The target was the DNA polymerase beta domain-containing protein region from Bacteria.

Target sequence: MKTFNEIKKRLSEQKPILLKKYKVNRLGIFGSYVRGDQHQSSDLDVLIDYEDAPSLITLIELEYYLSEIVGVKVDLVTNKGIKPQLKDSIIKEVVYV

Starting nanobody (both chains numbered sequentially): QVQLQESGGGLVQAGGSLRLSCAASGRTFSIYLMGWFRQAPGTEREFVAAINWSDGTTYYADSVKGRFTISIDKAKNTVYLQMNSLKPEDTAVYYCAAKEEDSIRISFKYWGQGTQVTVSS

Here is the predicted structure of the unmutated complex.
């Protein structure tokens, strides 16, 4: 099982590709991996920001790409797609890489 | 719970056509998007097409634009993929998928078993 610090390192190494290919300008981790209560079947919750919205296809490809890089299933969430009530709880725990 | 059942796959010659169907059952009122993915041997599953259940907006991968058409029949809870001008590169298992409206996630939650499409040269 990958640790939070190992996952954070792998994602940080991808920042140039995220900006250049996927137009993502910020990436954060939240949920069970940040709180330390993840288990073997836990998905990695990942929040992304962008200036111009990527296409649905680009977002699907990005989710698959990140899952491959970190070695666990990534559950991708866009900042602009979050309902306002959920946004507060996510922002409180998110760790940007 | 939503269950998805694909049909319409088979063997077809290059340049031919096939129409895939995917019937949804269960708690279908929660569906926001339905779509199709495909996976050829030794490759990752790739997006093909999707349709917004409420407003009919369609999305297509570049590799299928102009050749494939996605449509819905809301009365039958069924999505269709009309595949024209088929190429050997279109050979894959095609999966129907559905995504719920209240999901904050990009990923599709429900998946069918898949239907094989084989395009001979």
């Amino acid at each position: 099982m990958k640790t939070f610090n190992e996952i954070k390192k792998r994602l940080s190494e991808q920042k140039p590709i995220l900006l250049k290919k996927y137009k993502v300008n910020r990436l954060g981790i939240f949920g069970s991996y940040v709180r330390g209560d993840q288990h073997q079947s836990s998905d990695l919750d990942v929040l992304i920001d962008y200036e111009d919205a990527p296409s649905l296809i680009t977002l699907i490809e990005l989710e698959y790409y990140l899952s491959e890089i970190v070695g666990v299933k990534v559950d991708l969430v866009t900042n602009k797609g979050i309902k306002p009530q959920l946004k507060d709880s996510i922002i409180k725990e998110v760790v940007y890489v | 719970q939503v269950q998805l059942q694909e049909s319409g796959g088979g063997l077809v010659q290059a340049g031919g056509s096939l129409r895939l169907s995917c019937a949804a059952s269960g708690r279908t009122f929660s569906i926001y998007l339905m779509g199709w993915f495909r996976q050829a041997p030794g490759t990752e599953r790739e997006f093909v097409a999707a349709i917004n259940w409420s407003d009919g907006t369609t999305y297509y991968a570049d590799s299928v634009k102009g050749r494939f058409t996605i449509s819905i029949d809301k009365a039958k809870n069924t999505v269709y993929l009309q595949m024209n001008s088929l190429k050997p590169e279109d050979t894959a298992v095609y999966y129907c998928a559905a995504k719920e409206e209240d999901s904050i996630r990009i990923s599709f939650k429900y998946w069918g078993q898949g239907t094989q499409v084989t395009v001979s040269s």

All structures and changes in binding were computed, not measured.

## Variant 1

Glutamate in place of the binder's Ser107 was a likely setback. This CDR3 serine had grazed the target's Glu63 and Asp75, so an added carboxylate may have been repelled. No reliable pose emerged.

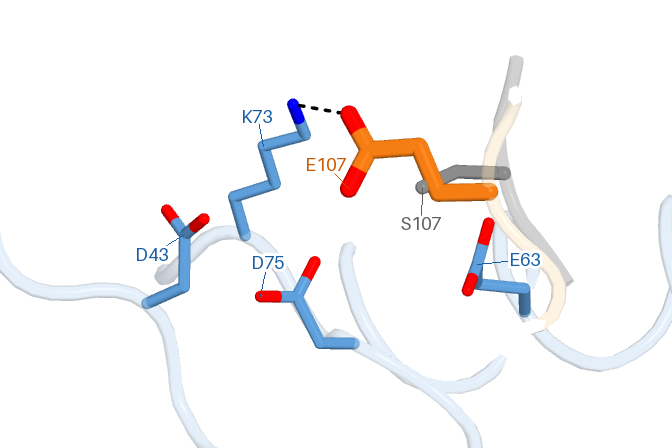
Glutamate at 107 near target Glu63 and Asp75, with the old side chain gray, the new orange and target residues blue. Each close-up shows one of several predicted models, with close polar atoms joined by dashes; the text goes by what most predictions agree on, which may be fewer bonds.

## Variant 2

Asparagine in place of Asp102, with tryptophan in place of Ser107, seemed to hurt predicted binding. Asp102 had only brushed the target's Lys83. Tryptophan may have crowded the serine's site, but without a dependable pose neither substitution could be singled out.

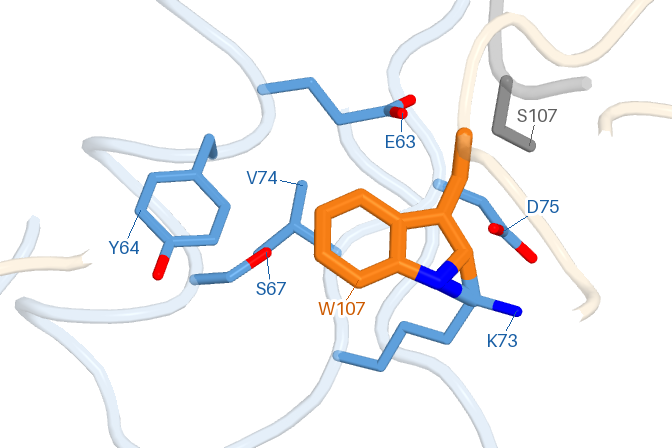
Tryptophan at 107 with target Glu63, Lys73 and Asp75.

## Variant 3

Modelling suggested that tyrosine in place of Arg105 tightened binding. Arginine had formed a salt bridge with the target's Asp75. Tyrosine instead hydrogen-bonded to Asp45 and lay against Asp45, Asp75 and Val77, while the binder's Ile104 gained contact with target Leu86. A ring with a hydroxyl apparently suited this partly acidic, partly nonpolar surface. The variant became the working design.

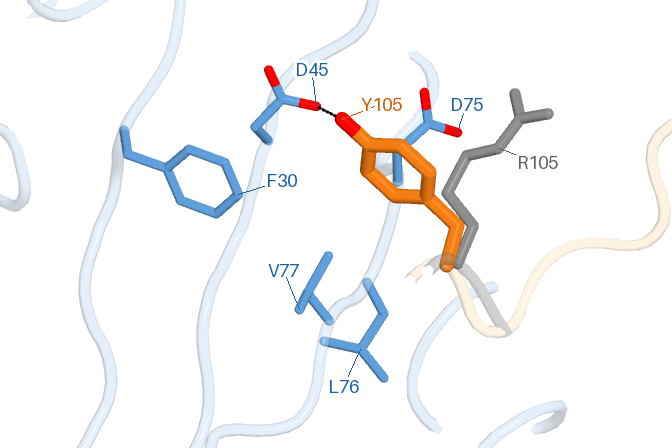
Tyrosine at 105 with target Asp45, Asp75 and Val77.

## Variant 4

With histidine in place of Leu33, threonine in place of Lys99 and proline in place of Ile106, the binder was predicted to hold much less firmly. No trustworthy pose was found. Ile106 had packed against the target's Leu59, Ile60 and Leu76 and shared a backbone hydrogen bond with Leu76. Proline lacks an amide hydrogen and could have disrupted that pairing.

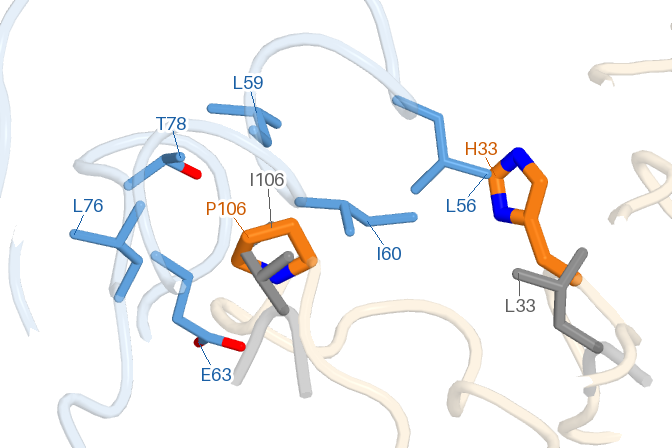
Proline at 106 and histidine at 33 with target Leu56, Leu59 and Leu76.

## Variant 5

With glutamine in place of Ser103, lysine in place of Tyr105, and tyrosines in place of Ile106 and Ser107, the computed grip was far looser. The pose was unresolved. The substitutions removed the ring at 105, enlarged the nonpolar residue at 106 and replaced a serine that now hydrogen-bonded to target Glu63. Any could have mattered.

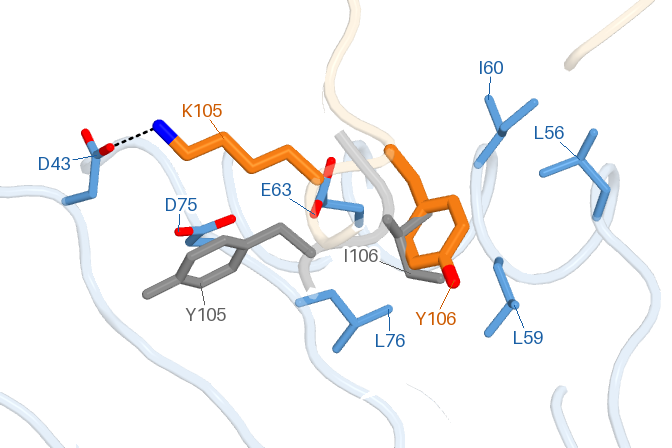
Tyrosine at 106 and lysine at 105 with target Leu59, Asp75 and Leu76.

## Variant 6

Lysine in place of Ser103, leucine in place of Ile104, phenylalanine in place of Tyr105 and tyrosine in place of Phe108 sharply reduced predicted binding, leaving no credible pose. Phenylalanine lacked the hydroxyl for bonding to target Asp45, and the new lysine replaced a serine beside target Lys83. Both were plausible costs, though neither was isolated.

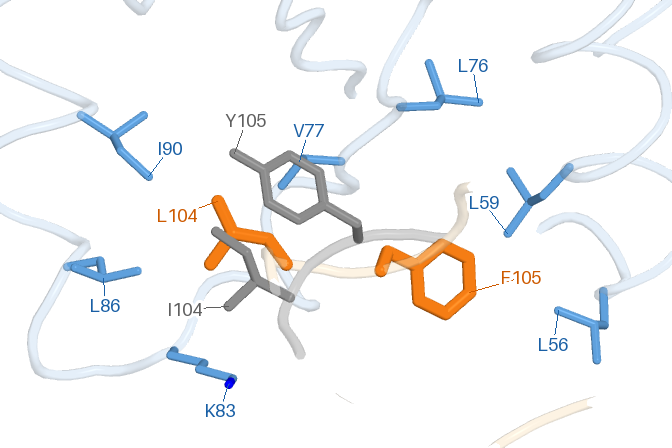
Leucine at 104 and phenylalanine at 105 with target Val77, Lys83 and Leu86.

## Variant 7

Isoleucine in place of Tyr59, with valine in place of Ile104, was likely a major setback. Tyr59, in CDR2, had rested on the target's Leu56, and Ile104 on Val77, Lys83 and Leu86. Shrinking both may have sacrificed packing, though no firm pose was available to show it.

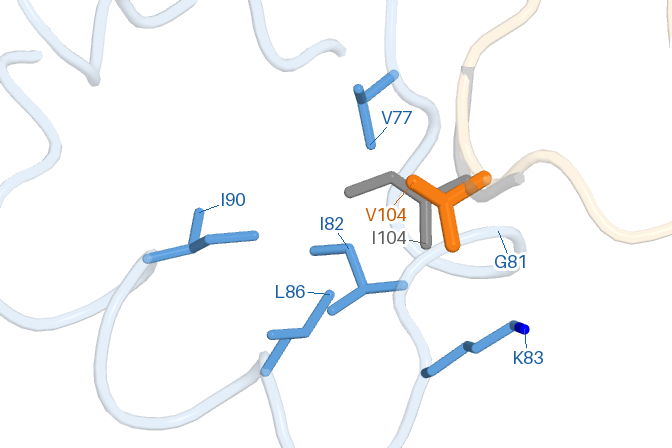
Valine at 104 with target Val77, Lys83 and Leu86.

## Variant 8

Serine in place of Tyr105 and aspartate in place of Ser107 appeared to hurt predicted binding badly. The pose was uncertain, but serine could hardly have covered the target's Asp45, Asp75 and Val77 as tyrosine had. Aspartate also put negative charge where the binder had bonded to target Glu63.

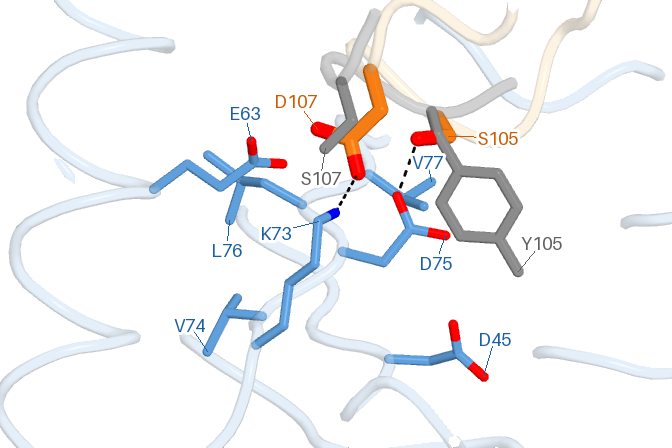
Serine at 105 and aspartate at 107 with target Asp45, Glu63 and Asp75.

## Variant 9

Modelling indicated that isoleucine in place of Lys99, aspartate in place of Glu100, alanine in place of Glu101 and valine in place of Ile106 greatly loosened binding. No convincing pose remained. Of the replaced residues only Ile106 had steadily touched the target, but the others might have shaped the loop, so the cause stayed open.

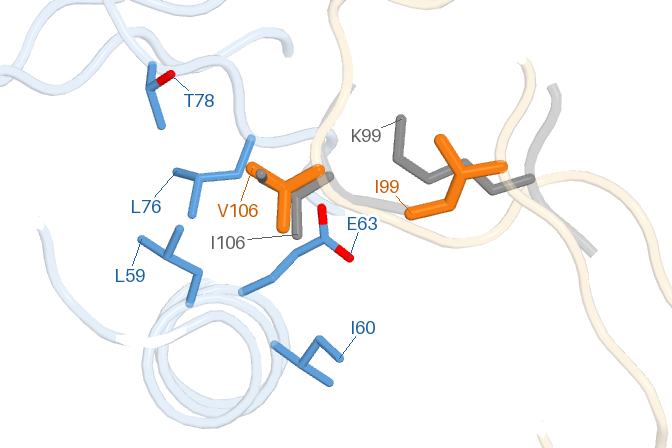
Valine at 106 and isoleucine at 99 with target Leu59, Ile60 and Leu76.

## Variant 10

With asparagine in place of Leu33, valine in place of Met34, and arginines in place of Lys99 and Glu101, the binder was predicted to hold more firmly. Asn33, like the leucine, only grazed target Leu56, and Val34 made no lasting contact. Arg99 and Arg101 newly brushed the target's Leu56 and Lys83, respectively.

Elsewhere, the binder's Tyr59 reached target Ile57, and its Lys109 formed a salt bridge with Asp75 despite nearing Lys73. Binder Phe37 and Ile106 lost contact with Ile60. The gain may have been largely indirect, and all four substitutions were kept.

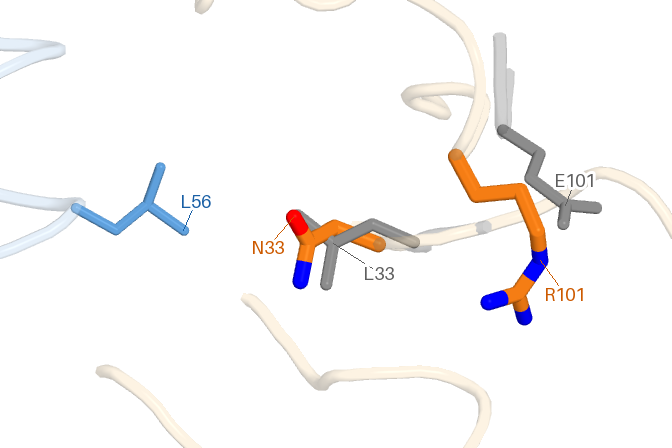
Arginine at 101 and asparagine at 33 with target Leu56.

## Variant 11

With tryptophan in place of Tyr59 and lysine in place of Ser107, the modelled grip was tighter. Tryptophan covered the target's Leu56 and Ile57, as tyrosine had. Lys107 gave up the serine's latest hydrogen bond, to target Lys73, and took over the Asp75 salt bridge from binder Lys109. That pairing may have outweighed repulsion from Lys73. The binder's Ile104 also reached target Ile82, and its Phe37 regained Ile60. Both substitutions entered the working design.

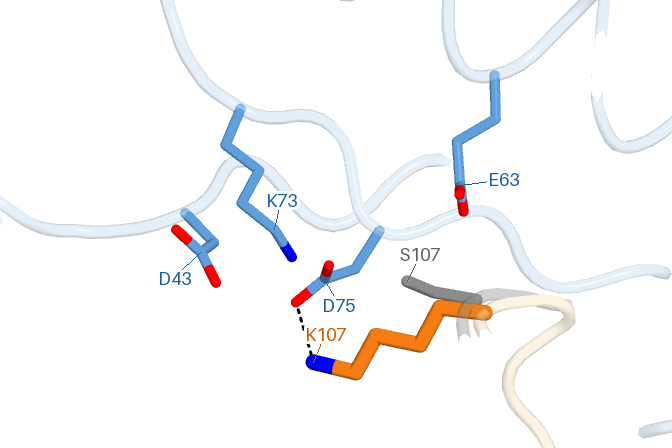
Lysine at 107 with target Asp43, Lys73 and Asp75.

## Variant 12

Valine in place of Ile104, this time alone, reduced predicted binding. It kept the target's Val77 and Ile82 and picked up Gly81, but lost Lys83 and Leu86, while binder Phe37 left Ile60. Isoleucine's extra carbon probably filled this site better.

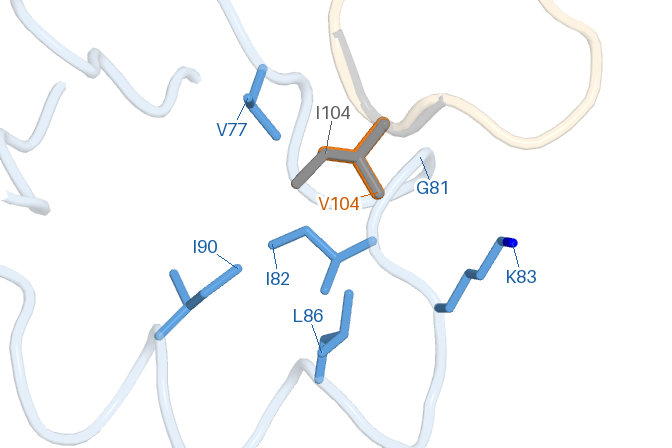
Valine at 104 with target Val77, Gly81, Ile82 and Leu86.

## Variant 13

Histidine in place of Asn33, tyrosine in place of Trp59, threonine in place of Arg99 and serine in place of Lys107 together made a likely setback. His33 packed against target Leu56 and Tyr59 preserved the tryptophan's contacts, but Thr99 fell short of the target. Ser107 hydrogen-bonded to target Glu63 and Asp75, perhaps a poor exchange for the salt bridge. Packing against target Ile60 and Ile82 also diminished.

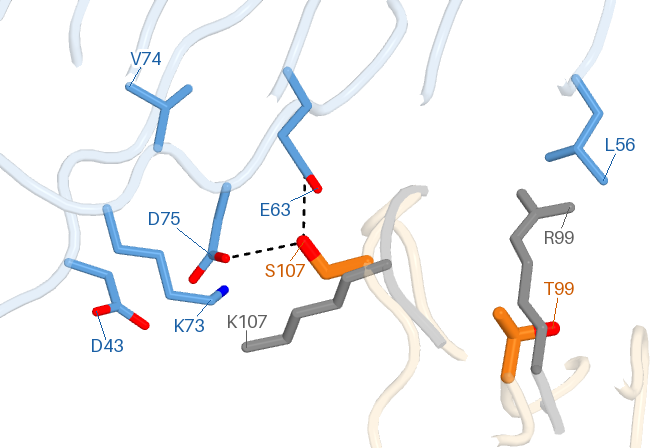
Serine at 107 and threonine at 99 with target Leu56, Glu63 and Asp75.

## Variant 14

Arginine in place of Tyr105, leucine in place of Ile106 and asparagine in place of Lys107 seemed very damaging to predicted binding, and gave no reliable pose. The stretch lying along the target's Asp75 to Thr78 lost its ring and its lysine together, while the nonpolar residue between them changed shape.

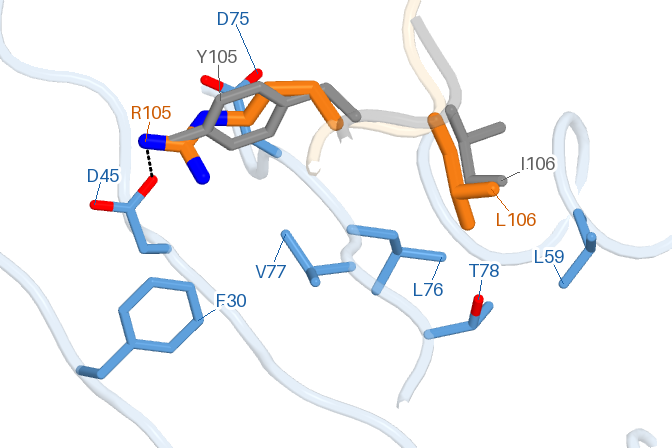
Leucine at 106 and arginine at 105 with target Asp45, Asp75 and Leu76.

## Variant 15

The modelled complex suggested that tyrosine in place of Trp59, serine in place of Glu100 and valine in place of Ile106 tightened binding. Tyr59 retained the target's Leu56 and Ile57, and Ser100 made no steady contact. Val106 lost target Thr78 but kept Leu59, Leu76 and the backbone hydrogen bond.

The binder's Arg99 now packed against target Leu56 and its Arg101 formed a backbone hydrogen bond to Lys83, although Phe37 lost Ile60. The loop may have settled differently. All three were carried forward; valine's appearance in variant 9 as well suggested that context mattered.

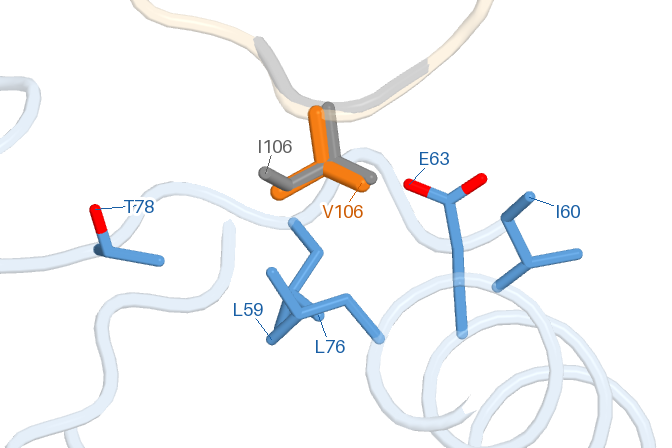
Valine at 106 with target Leu59, Leu76 and Thr78.

## Variant 16

With valine in place of Arg99 and isoleucine in place of Val106, the binder was expected to hold far less firmly. Val99 lost target Leu56. Ile106 added target Ile60 and Glu63, but the binder's Glu44, Ile104 and Phe108 parted from Tyr64, Gly81 and Ile60, respectively. Since isoleucine had served in earlier working designs, losing arginine was a plausible, unproven cause.

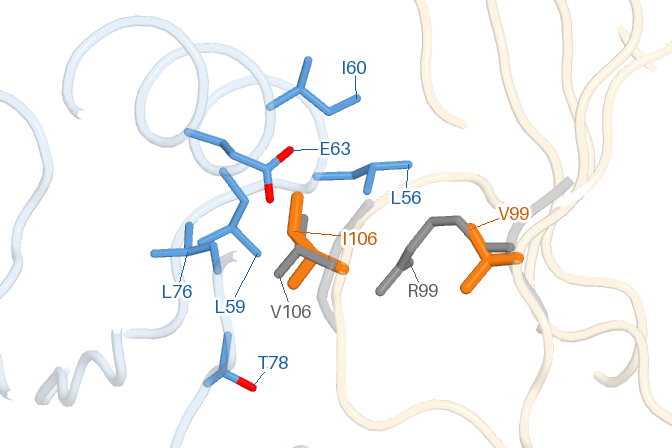
Isoleucine at 106 and valine at 99 with target Leu56, Ile60 and Glu63.

## Variant 17

With histidine in place of Asn33, isoleucine in place of Val34 and proline in place of Val106, the predicted grip was much looser and the pose undetermined. His33 had been compatible with a defined pose in variant 13, and Val34 had no steady contact. Suspicion therefore fell on proline disturbing the backbone bond to target Leu76.

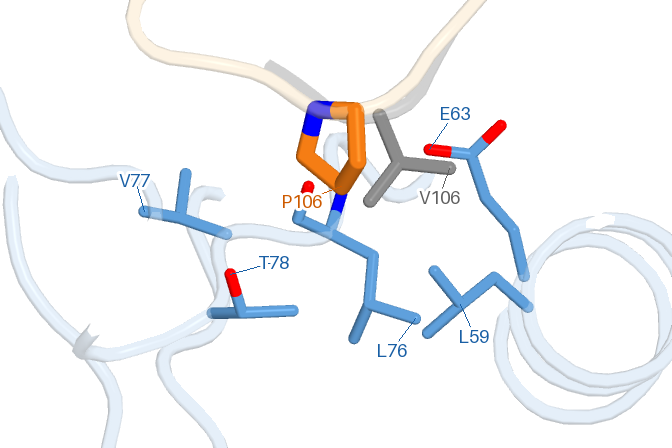
Proline at 106 with target Leu59 and Leu76.

## The resulting design

Variant 15 was the best overall, with a confidently modelled interface and far better predicted binding than the start.

Final sequence: QVQLQESGGGLVQAGGSLRLSCAASGRTFSIYNVGWFRQAPGTEREFVAAINWSDGTTYYADSVKGRFTISIDKAKNTVYLQMNSLKPEDTAVYYCAARSRDSIYVKFKYWGQGTQVTVSS

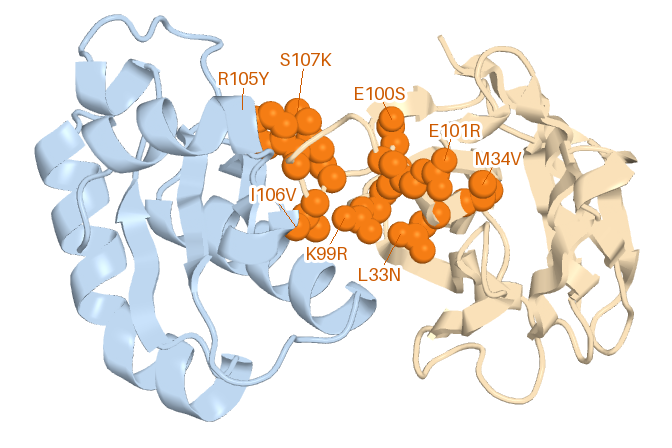
The final complex, with the target pale blue, the binder pale orange and side chains differing from the start as orange spheres.

The predictions favored a CDR3 paired with the target's strand at Leu76. They preferred isoleucine at binder position 104 against Val77 and the Gly81 to Lys83 loop, and tyrosine at 105 to cover Val77 and bond to Asp45. The better designs also had valine or isoleucine at 106 against Leu59 and Leu76, and lysine at 107, which ultimately bridged Asp43 and Asp75.

The target's helical patch of Leu56, Ile57 and Ile60 was covered by the binder's Phe47, Phe108, an aromatic residue at 59, Asn33 and Arg99, while binder Arg101 bonded to Lys83. The predictions disfavored shortening Ile104 and putting an acid at 107. On evidence from combined substitutions only, they also discouraged proline at 106, bulky rings at 106 or 107, and giving up Tyr105 or Arg99.